# Substitutions in an antibody Fv against a GreA/GreB domain

The target is the transcription elongation factor GreA/GreB N-terminal domain-containing protein from the Microgenomates group.

Target sequence (its residues carry no prefix): MEDKKEQLLAELKKYEEKLLQIRKDCNDFKAGGSRYGDEYGEIQSKVYSEMIATVKGELKKLERKT

Starting Fv (heavy chain H: and light chain L:, each numbered sequentially): VH: EVQLVESGGGVVQPGRSLRLSCAASGFTNIYALSHWVRQAPGKGLEWVAVITYDGKLKYYADSVKGRFTISRDNSKSTLYLQMNNLRAEDTAVYYCARENPDLDEPDRPLQVGFDYWGQGTLVTVSS VL: QSVLTQPPSVSAAPGQKVTISCSGSSSDIGRLPVSWYQQLPGTAPKLLIYDNNKRPSGIPDRFSGSKSGTSATLGITGLQTGDEADYYCGTLGRGGTIMVFGGGTKLTVL

Predicted complex (target, then binder):
Amino acid sequence: MEDKKEQLLAELKKYEEKLLQIRKDCNDFKAGGSRYGDEYGEIQSKVYSEMIATVKGELKKLERKT
Amino acid sequence: EVQLVESGGGVVQPGRSLRLSCAASGFTNIYALSHWVRQAPGKGLEWVAVITYDGKLKYYADSVKGRFTISRDNSKSTLYLQMNNLRAEDTAVYYCARENPDLDEPDRPLQVGFDYWGQGTLVTVSS
Amino acid sequence: QSVLTQPPSVSAAPGQKVTISCSGSSSDIGRLPVSWYQQLPGTAPKLLIYDNNKRPSGIPDRFSGSKSGTSATLGITGLQTGDEADYYCGTLGRGGTIMVFGGGTKLTVL
């Protein structure tokens, strides 16, 4: 249980950092500097937002058990 | 074991319709992007379409816009490609493919890279 | 729309090294991540390289990727007869086209 919570917190941190990087890259693309095109950046942002929401939901379930 | 299996290919006349299916099994990451990629006989690869897991974002190659529709049924772990008004130039092997954030470096973003492919299903459009 | 140009064919002897080029522009290869795929005869493509130079698990380090300016390169060392295949580069497209591929390179191991 504590190992699962620690794993989920580590995943959450990684995904939040990646989402921030993707959003920065998307903004830089509008200025001509992004690694990702507008369409792929939108898709990627959505996927990481869904992953973050799922991990937050799993953490909330663990808190209710305790 | 991770698998993607396409089905629904066949021989049809121009102007007709086909629906392709891609059954996925053994995947633990449900957020992977799902793509269709096609390859005309003796030719190279051509990307066709993409859909997100929740089905809300879809993009198509210009060559198929307005004729093809990508969709998915997550309860069946199945991806679809509805192909209407088929033309001879749509003749190809159609692959489903996935972009998976769970590559060997799980903390990287979705990569420009299709790490899982099905065996393909042949669509032949001829008079 | 981006056009990625690959040589139609390359060849080398077993044990040797070969490179396969993928030429694009400053708006694609120069800015966007490149992937490489191997397609053995009669099979589906397989990812060899992503994000310019990274290998998925199970891909031996004799396959390498690099990028300079508007050109990407796949390198294969210690060639084996089983490496005979078509090789494709790919990168992000524009205007709703998410992925574009090069025309492919046939590798013959003589």

All structures and binding changes here come from computational prediction, not laboratory measurement.

## Round 1: H:L33T + H:Y53R + H:P109N

Is this trio bad news for predicted binding? Yes, it suffers badly against the starting design, our first reference.

There, H:Leu33 packs against Ile43 and Val47, H:Pro109 rests on Lys18 and Ile22, and H:Tyr53 has no lasting contact. The variant cannot be placed confidently, but making two nonpolar contact residues polar plausibly costs packing.

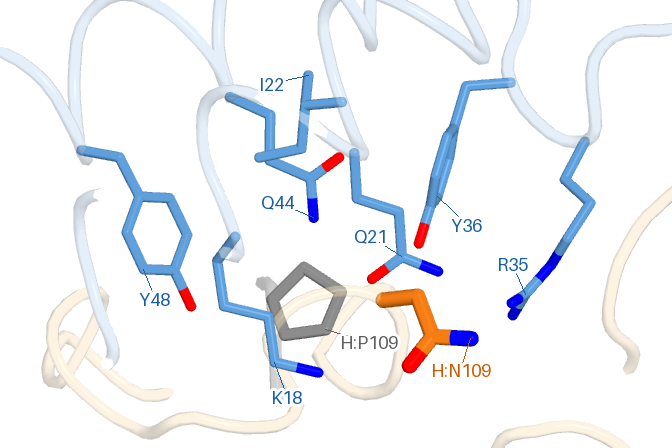
H:P109N overlaid on the earlier pose near Lys18 and Ile22, with the old side chain gray, the new one orange and target residues blue. In every panel, a dashed line is a polar contact in that particular model; the text goes by what most predictions agree on, which may be fewer bonds.

## Round 2: H:D54H + H:P109G

Does this pair loosen the modelled hold on the target? Yes, the hold is reduced.

H:Asp54 forms a salt bridge with Lys46, which histidine cannot reproduce, while glycine lacks the ring that H:Pro109 sets against Lys18 and Ile22. Either could matter, though no reliable pose emerges to check.

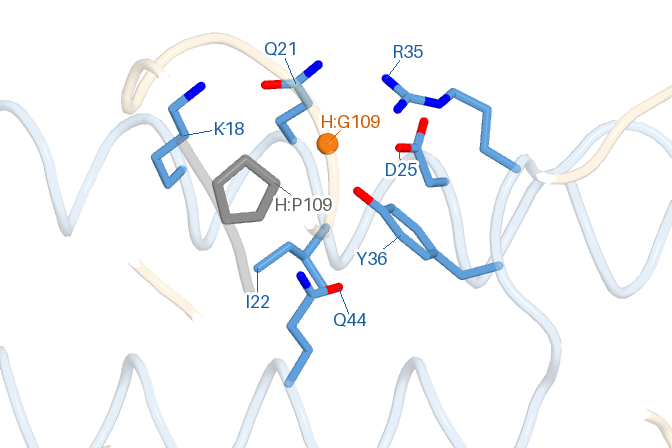
H:P109G overlaid on the earlier pose near Lys18 and Ile22.

## Round 3: L:R31G + L:I98L

Do these substitutions weaken predicted binding? Yes, they do.

In the reference, L:Arg31 lies against Phe29, and L:Ile98 against Glu39 and Tyr40. Glycine removes one side chain and leucine moves the other's branch point. With the variant's placement uncertain, lost fit is only an inference.

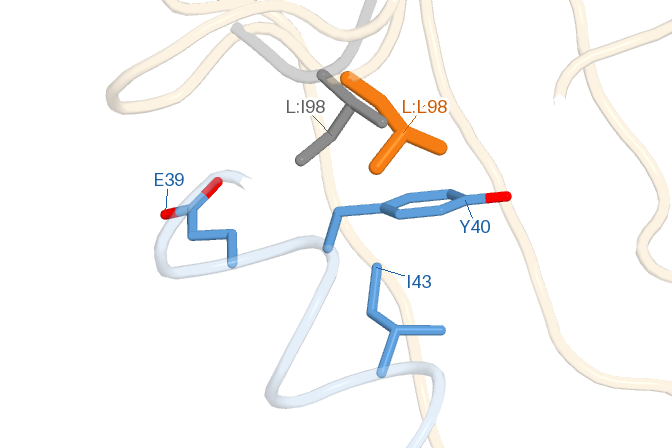
L:I98L beside Glu39, Tyr40 and Ile43.

## Round 4: H:D107R + H:V112P + L:R94P

Is this combination bad news for binding? No, good news: predicted binding rises sharply.

L:Arg94 has no steady partner, whereas L:Pro94 packs against Tyr36. H:Pro112 keeps valine's contact with Tyr40, and H:Arg107 grazes Lys18 where aspartate had no stable contact. Elsewhere, H:Thr52 meets Lys46, and L:Gly95 forms a backbone-to-backbone hydrogen bond with Arg35.

Proline restricts a loop's motion and sits well against aromatic rings, which may help here, though no single substitution can be credited. All three carry forward into the new reference.

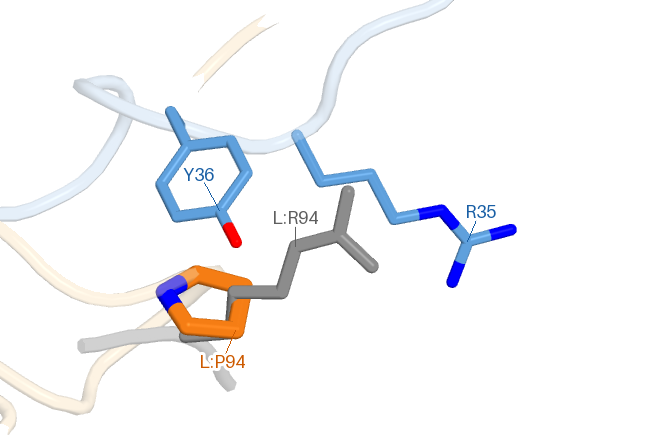
L:R94P beside Arg35 and Tyr36.

## Round 5: H:P112D + L:R31K

Does this pair reduce the expected grip? Yes, greatly.

H:Asp112 only brushes Tyr40, where proline packs, and L:Lys31 loses arginine's contact with Phe29. Packing of H:Pro109 on Ile22 and H:Leu110 on Asp25 also disappears. A carboxylate is probably a poor neighbour for the tyrosine ring, and lysine lacks arginine's flat stacking group.

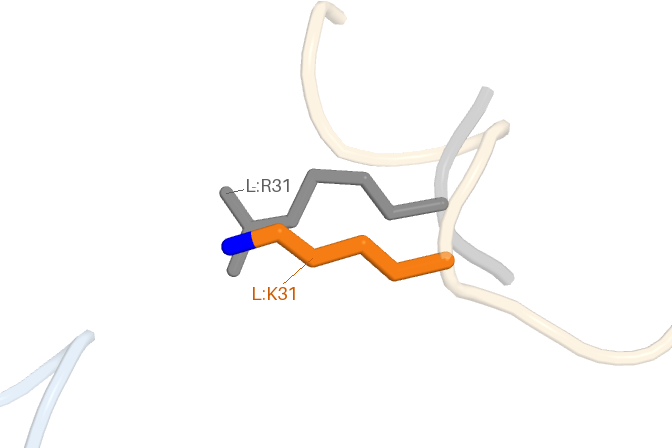
L:R31K, with the old binder overlaid on the new pose and no target residue close enough to draw.

## Round 6: H:L33F + L:D28L + L:R31K

Does this set weaken modelled binding? Yes, by a wide margin.

H:Phe33 reaches Tyr36, Tyr40 and Gln44 besides leucine's partner Ile43, but the pose shifts. L:Leu28 gives up aspartate's hydrogen bond to Ser34 and packing on Tyr36, and L:Lys31 trades Phe29 for Gly32. H:Tyr31 also loses Glu50 and Thr54. The larger ring may gain its contacts at the expense of the overall fit.

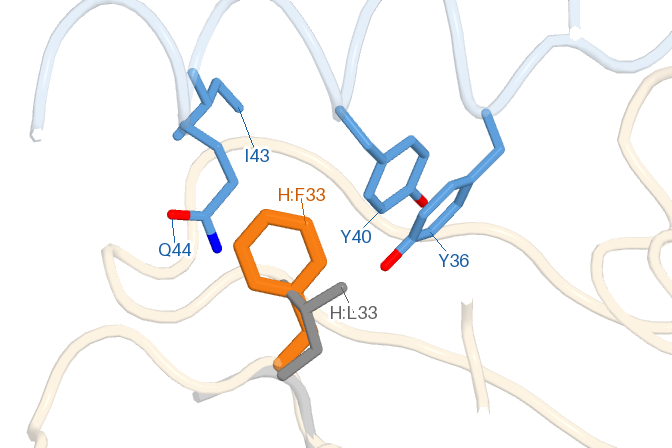
H:L33F among Tyr36, Tyr40, Ile43 and Gln44, with the old binder overlaid on the new pose.

## Round 7: L:L92I + L:P94W

Do these light-chain substitutions spell trouble for predicted binding? Yes, it falls steeply.

L:Ile92 still meets Tyr40, but L:Trp94 merely skims Ser34 and Tyr36, losing proline's packing. The pose moves: H:Arg107 gains salt bridges to Glu11 and Glu58, while CDR-H3 loses contacts with Ile22, Asp25 and Val47. Tryptophan may be too bulky here.

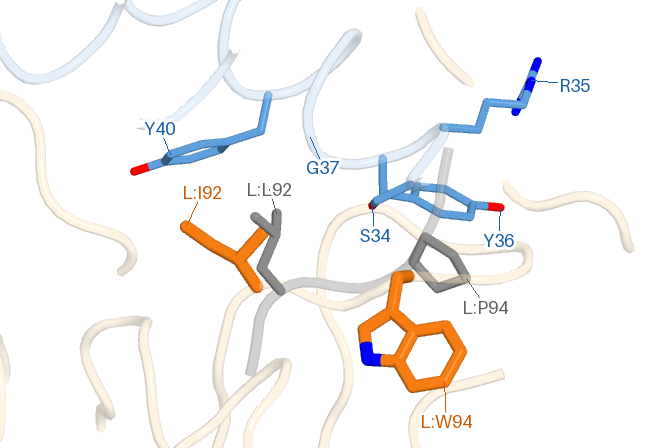
L:L92I and L:P94W near Ser34, Tyr36 and Tyr40.

## Round 8: H:Y31R + L:G95R

Do these arginines lessen the computed hold? Yes, it slackens.

H:Tyr31 packs on Glu50 and Met51 and hydrogen-bonds to Thr54; arginine keeps only Met51. L:Arg95 touches Glu39 but replaces glycine's backbone bond to Arg35 with a nearby like charge. Lost hydrogen bonds and repulsion could both contribute.

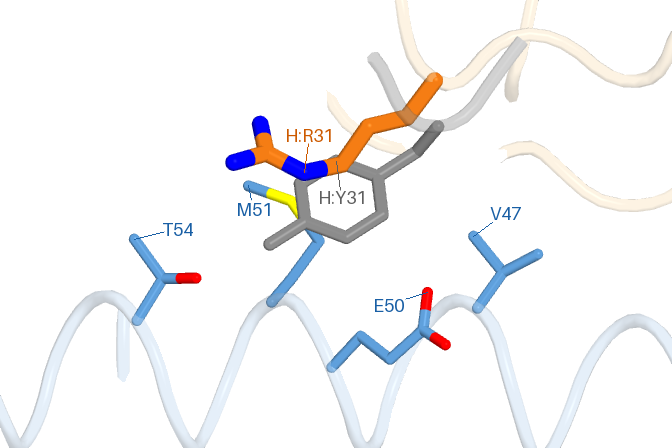
H:Y31R beside Glu50, Met51 and Thr54.

## Round 9: H:L57E + H:L103F + H:P112S

Does this trio weaken predicted binding? Yes, severely.

H:Glu57 forms a salt bridge with Lys46 but abandons leucine's packing on Glu42 and Ile43. Meanwhile, H:Asp54 loses its own bridge to Lys46, so the new charge seems only to displace an existing partner. H:Ser112 makes little contact with Tyr40, and position H:103 has no steady contact before or after.

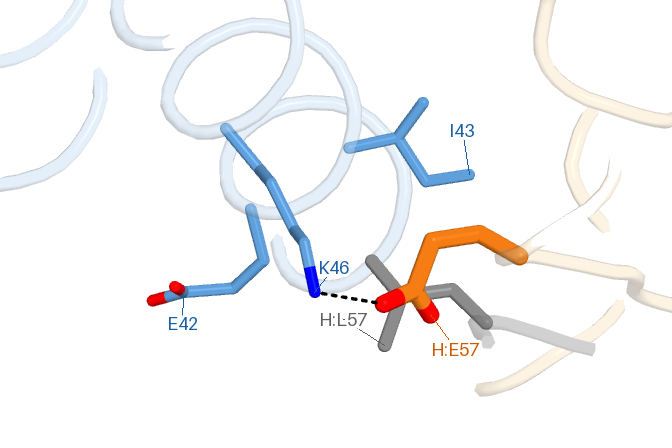
H:L57E beside Glu42, Ile43 and Lys46.

## Round 10: H:D54L + H:D104E

Is this pair bad news for modelled binding? Yes, it suffers heavily.

H:Leu54 packs on Glu50 and removes the like charge beside it, but sacrifices the Lys46 salt bridge. H:Tyr31 loses Glu50 and Thr54 too, while neither acid at H:104 engages the target steadily. This suggests the bridge is worth more than relief from the repulsion.

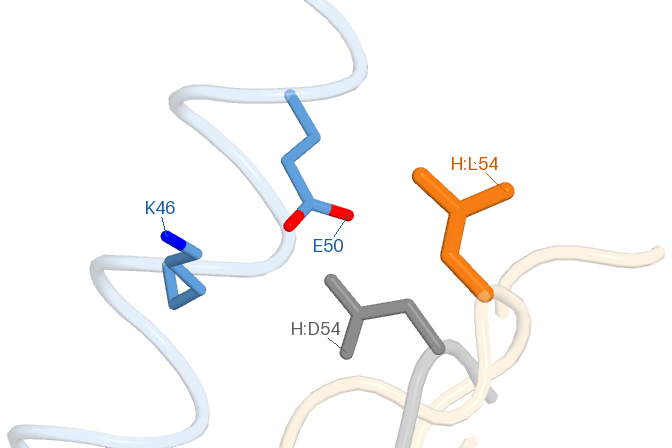
H:D54L beside Lys46 and Glu50.

## Round 11: H:L33R + H:L57P + H:P109Y

Does this combination reduce the predicted hold? Yes, drastically.

Both reference leucines touch Ile43, while H:Pro109 packs on Ile22 and hydrogen-bonds through its backbone to Gln44. No dependable pose is found for the variant. A charge beside Ile43, a constrained CDR-H2 backbone and a bulky tyrosine are all possible causes.

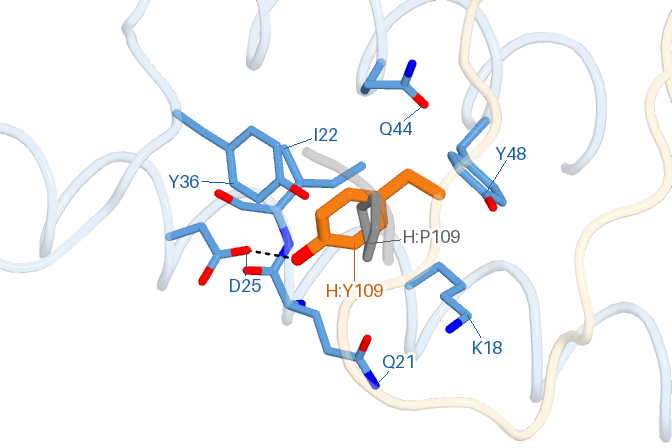
H:P109Y near Ile22 and Gln44.

## Round 12: H:K56R + L:I98V

Do these conservative substitutions weaken expected binding? Yes, they do.

H:Arg56 gains a salt bridge with Glu50, where lysine only grazes Lys46, and L:Val98 packs on Tyr40 as isoleucine does. These contacts do not explain the decline.

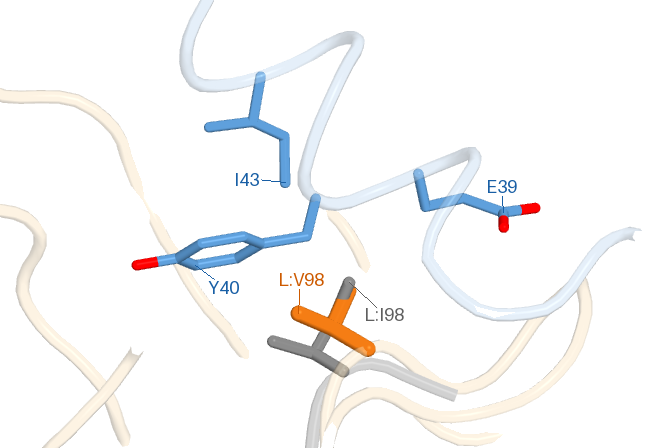
L:I98V beside Glu39, Tyr40 and Ile43.

## Round 13: H:L57I + H:E105S + H:P112V

Is this set unwelcome news for predicted binding? Yes, it drops.

H:Ile57 keeps Ile43 and Lys46 but loses Glu42, and H:Thr52 leaves Lys46. H:Ser105 hydrogen-bonds to Tyr15, replacing glutamate's faint contact with Lys18. H:Val112 still packs on Tyr40, so leucine's shape or proline's rigidity may be what is missing.

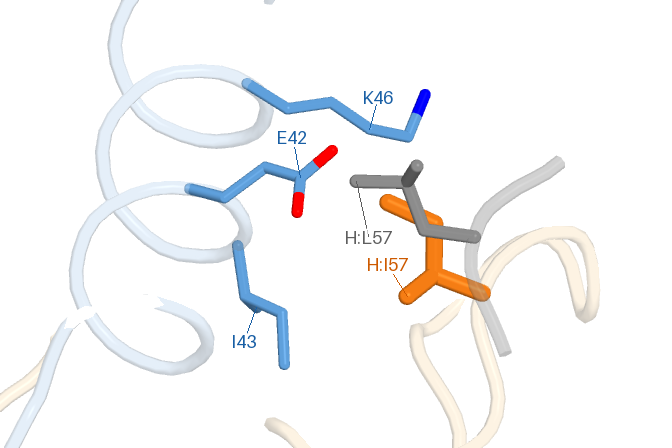
H:L57I beside Glu42, Ile43 and Lys46.

## Round 14: H:R107D + H:Q111V + L:L92M

Does this trio loosen the modelled grip? Yes, the grip is reduced.

Position H:107 exchanges a glancing contact with Lys18 for one with Gln21. H:Val111 makes a backbone hydrogen bond to Tyr40, which glutamine hardly touches, and L:Met92 retains leucine's packing there. L:Gly95 loses its bond to Arg35, but the contacts give no clear cause.

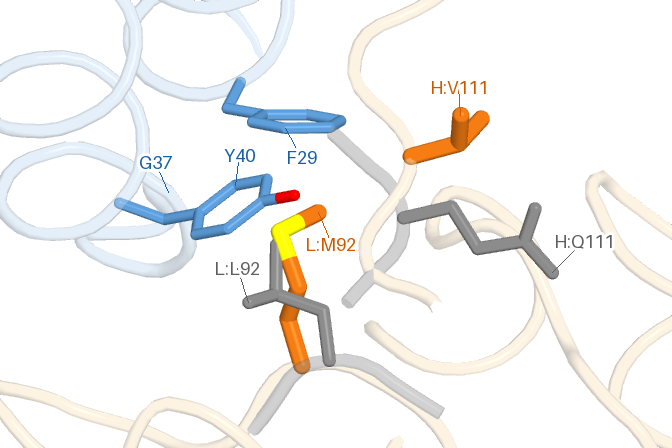
L:L92M and H:Q111V near Phe29, Gly37 and Tyr40.

## Round 15: L:L92F + L:G95D

Does this pair weaken computed binding? Yes, considerably.

L:Phe92 extends packing from Tyr40 to Phe29, Tyr36 and Gly37. L:Asp95 loses glycine's backbone bond to Arg35 and only brushes that residue and Glu39. Both charges tried at L:95 lose this bond, suggesting it depends on glycine's small size or backbone freedom.

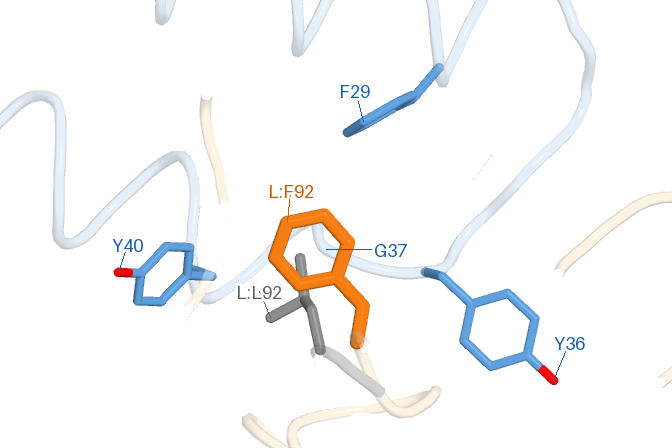
L:L92F among Phe29, Tyr36, Gly37 and Tyr40.

## Round 16: H:L33G + H:L57F

Are these substitutions bad news for predicted binding? Yes, it plunges.

Both leucines touch Ile43 in the reference, and H:Leu57 also covers Glu42 and Lys46. The variant's pose is unresolved, but glycine could leave a gap and phenylalanine could crowd the helix.

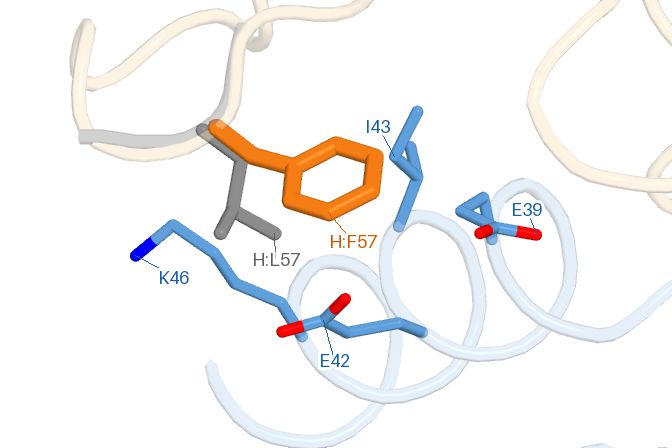
H:L57F overlaid on the earlier pose near Glu42, Ile43 and Lys46.

## Round 17: H:G113I + L:P33A

Does this pair reduce the expected hold? No, the hold becomes firmer.

Neither position has a steady target contact before or after. Yet H:Pro106 now packs on Lys14, Glu17 and Lys18, while H:Pro101 leaves Val47 and H:Pro109 leaves Ile22. The effect is presumably indirect, perhaps through repositioning CDR-H3. Both substitutions carry forward into the new reference.

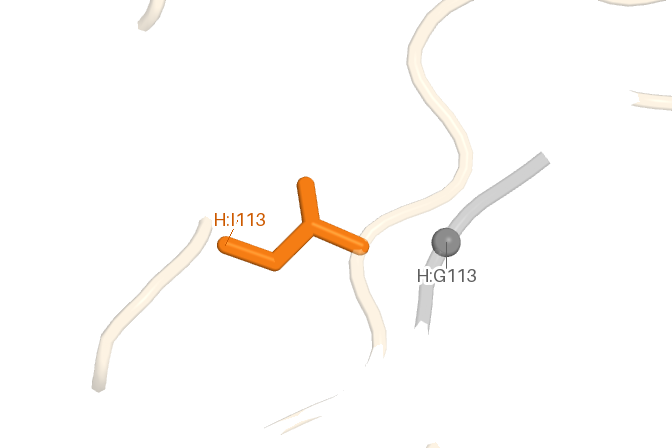
H:G113I, with no target residue close enough to draw.

## Round 18: H:Y59F + L:L92Y

Do these substitutions weaken predicted binding? Yes, they do.

H:Phe59 keeps Glu39 and Ile43 but lacks the hydroxyl that bonds to Glu42. L:Tyr92 trades Phe29 for Tyr36 and hydrogen-bonds to the backbone of Gly37 and Tyr40. In CDR-H3, H:Asp102 loses Lys18 and Tyr48, and H:Leu103 loses Tyr15. These losses apparently outweigh the gains.

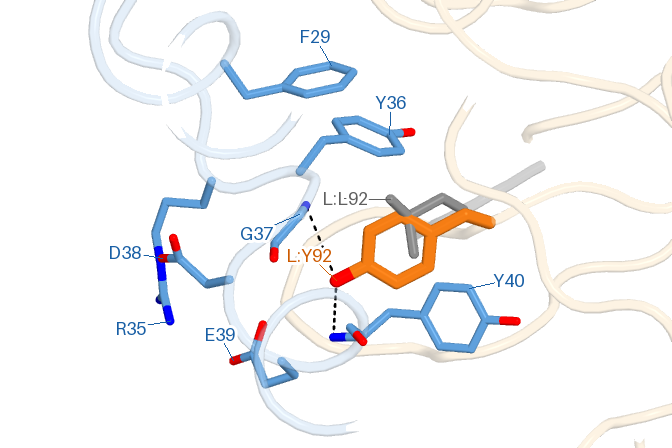
L:L92Y near Phe29, Tyr36, Gly37 and Tyr40.

## The resulting design

The best design comes from round 17, carries H:D107R + H:V112P + H:G113I + L:P33A + L:R94P, and is predicted to bind far better than the start, with a confidently modelled interface.

Final sequence: VH: EVQLVESGGGVVQPGRSLRLSCAASGFTNIYALSHWVRQAPGKGLEWVAVITYDGKLKYYADSVKGRFTISRDNSKSTLYLQMNNLRAEDTAVYYCARENPDLDEPRRPLQPIFDYWGQGTLVTVSS VL: QSVLTQPPSVSAAPGQKVTISCSGSSSDIGRLAVSWYQQLPGTAPKLLIYDNNKRPSGIPDRFSGSKSGTSATLGITGLQTGDEADYYCGTLGPGGTIMVFGGGTKLTVL

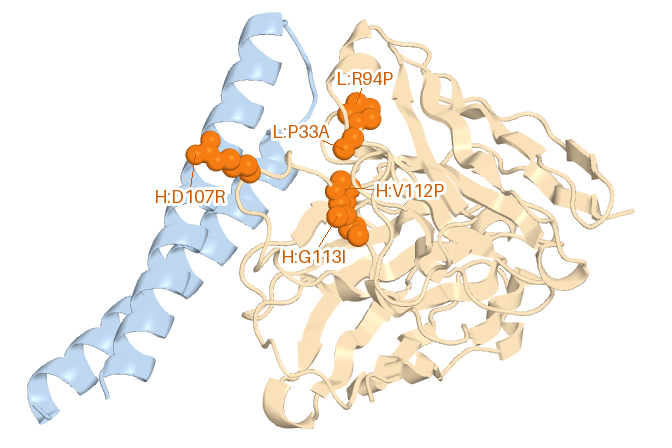
The whole final complex, with the target pale blue, the binder pale orange and side chains that differ from the start as orange spheres.

## What the target wants

Since every round combines substitutions, preferences at single positions remain inferences.

Around Phe29, Tyr36 and Tyr40, the predictions favor compact nonpolar side chains: L:Leu32, L:Leu92, L:Pro94, L:Ile98, H:Leu110 and H:Pro112. H:Glu99 and the H:Gln111 backbone add hydrogen bonds to Tyr40.

Along the helix from Glu39 to Thr54, they favor leucines at H:33 and H:57 against Ile43, aspartate at H:54 for Lys46, and tyrosines at H:31 and H:59 that both pack and hydrogen-bond.

At Lys14, Glu17 and Lys18, the favored design has H:Pro106 packing against the helix, with complementary charges from H:Asp104, H:Arg107 and H:Asp102 respectively. Positions without direct contact, such as H:113 and L:33, also deserve attention.

The predictions argue against large aromatics at H:33, H:57, L:92 and L:94, polar side chains at H:112, and charges in place of L:Gly95. They also disfavor adding a salt bridge or extra packing at the cost of contacts already in place.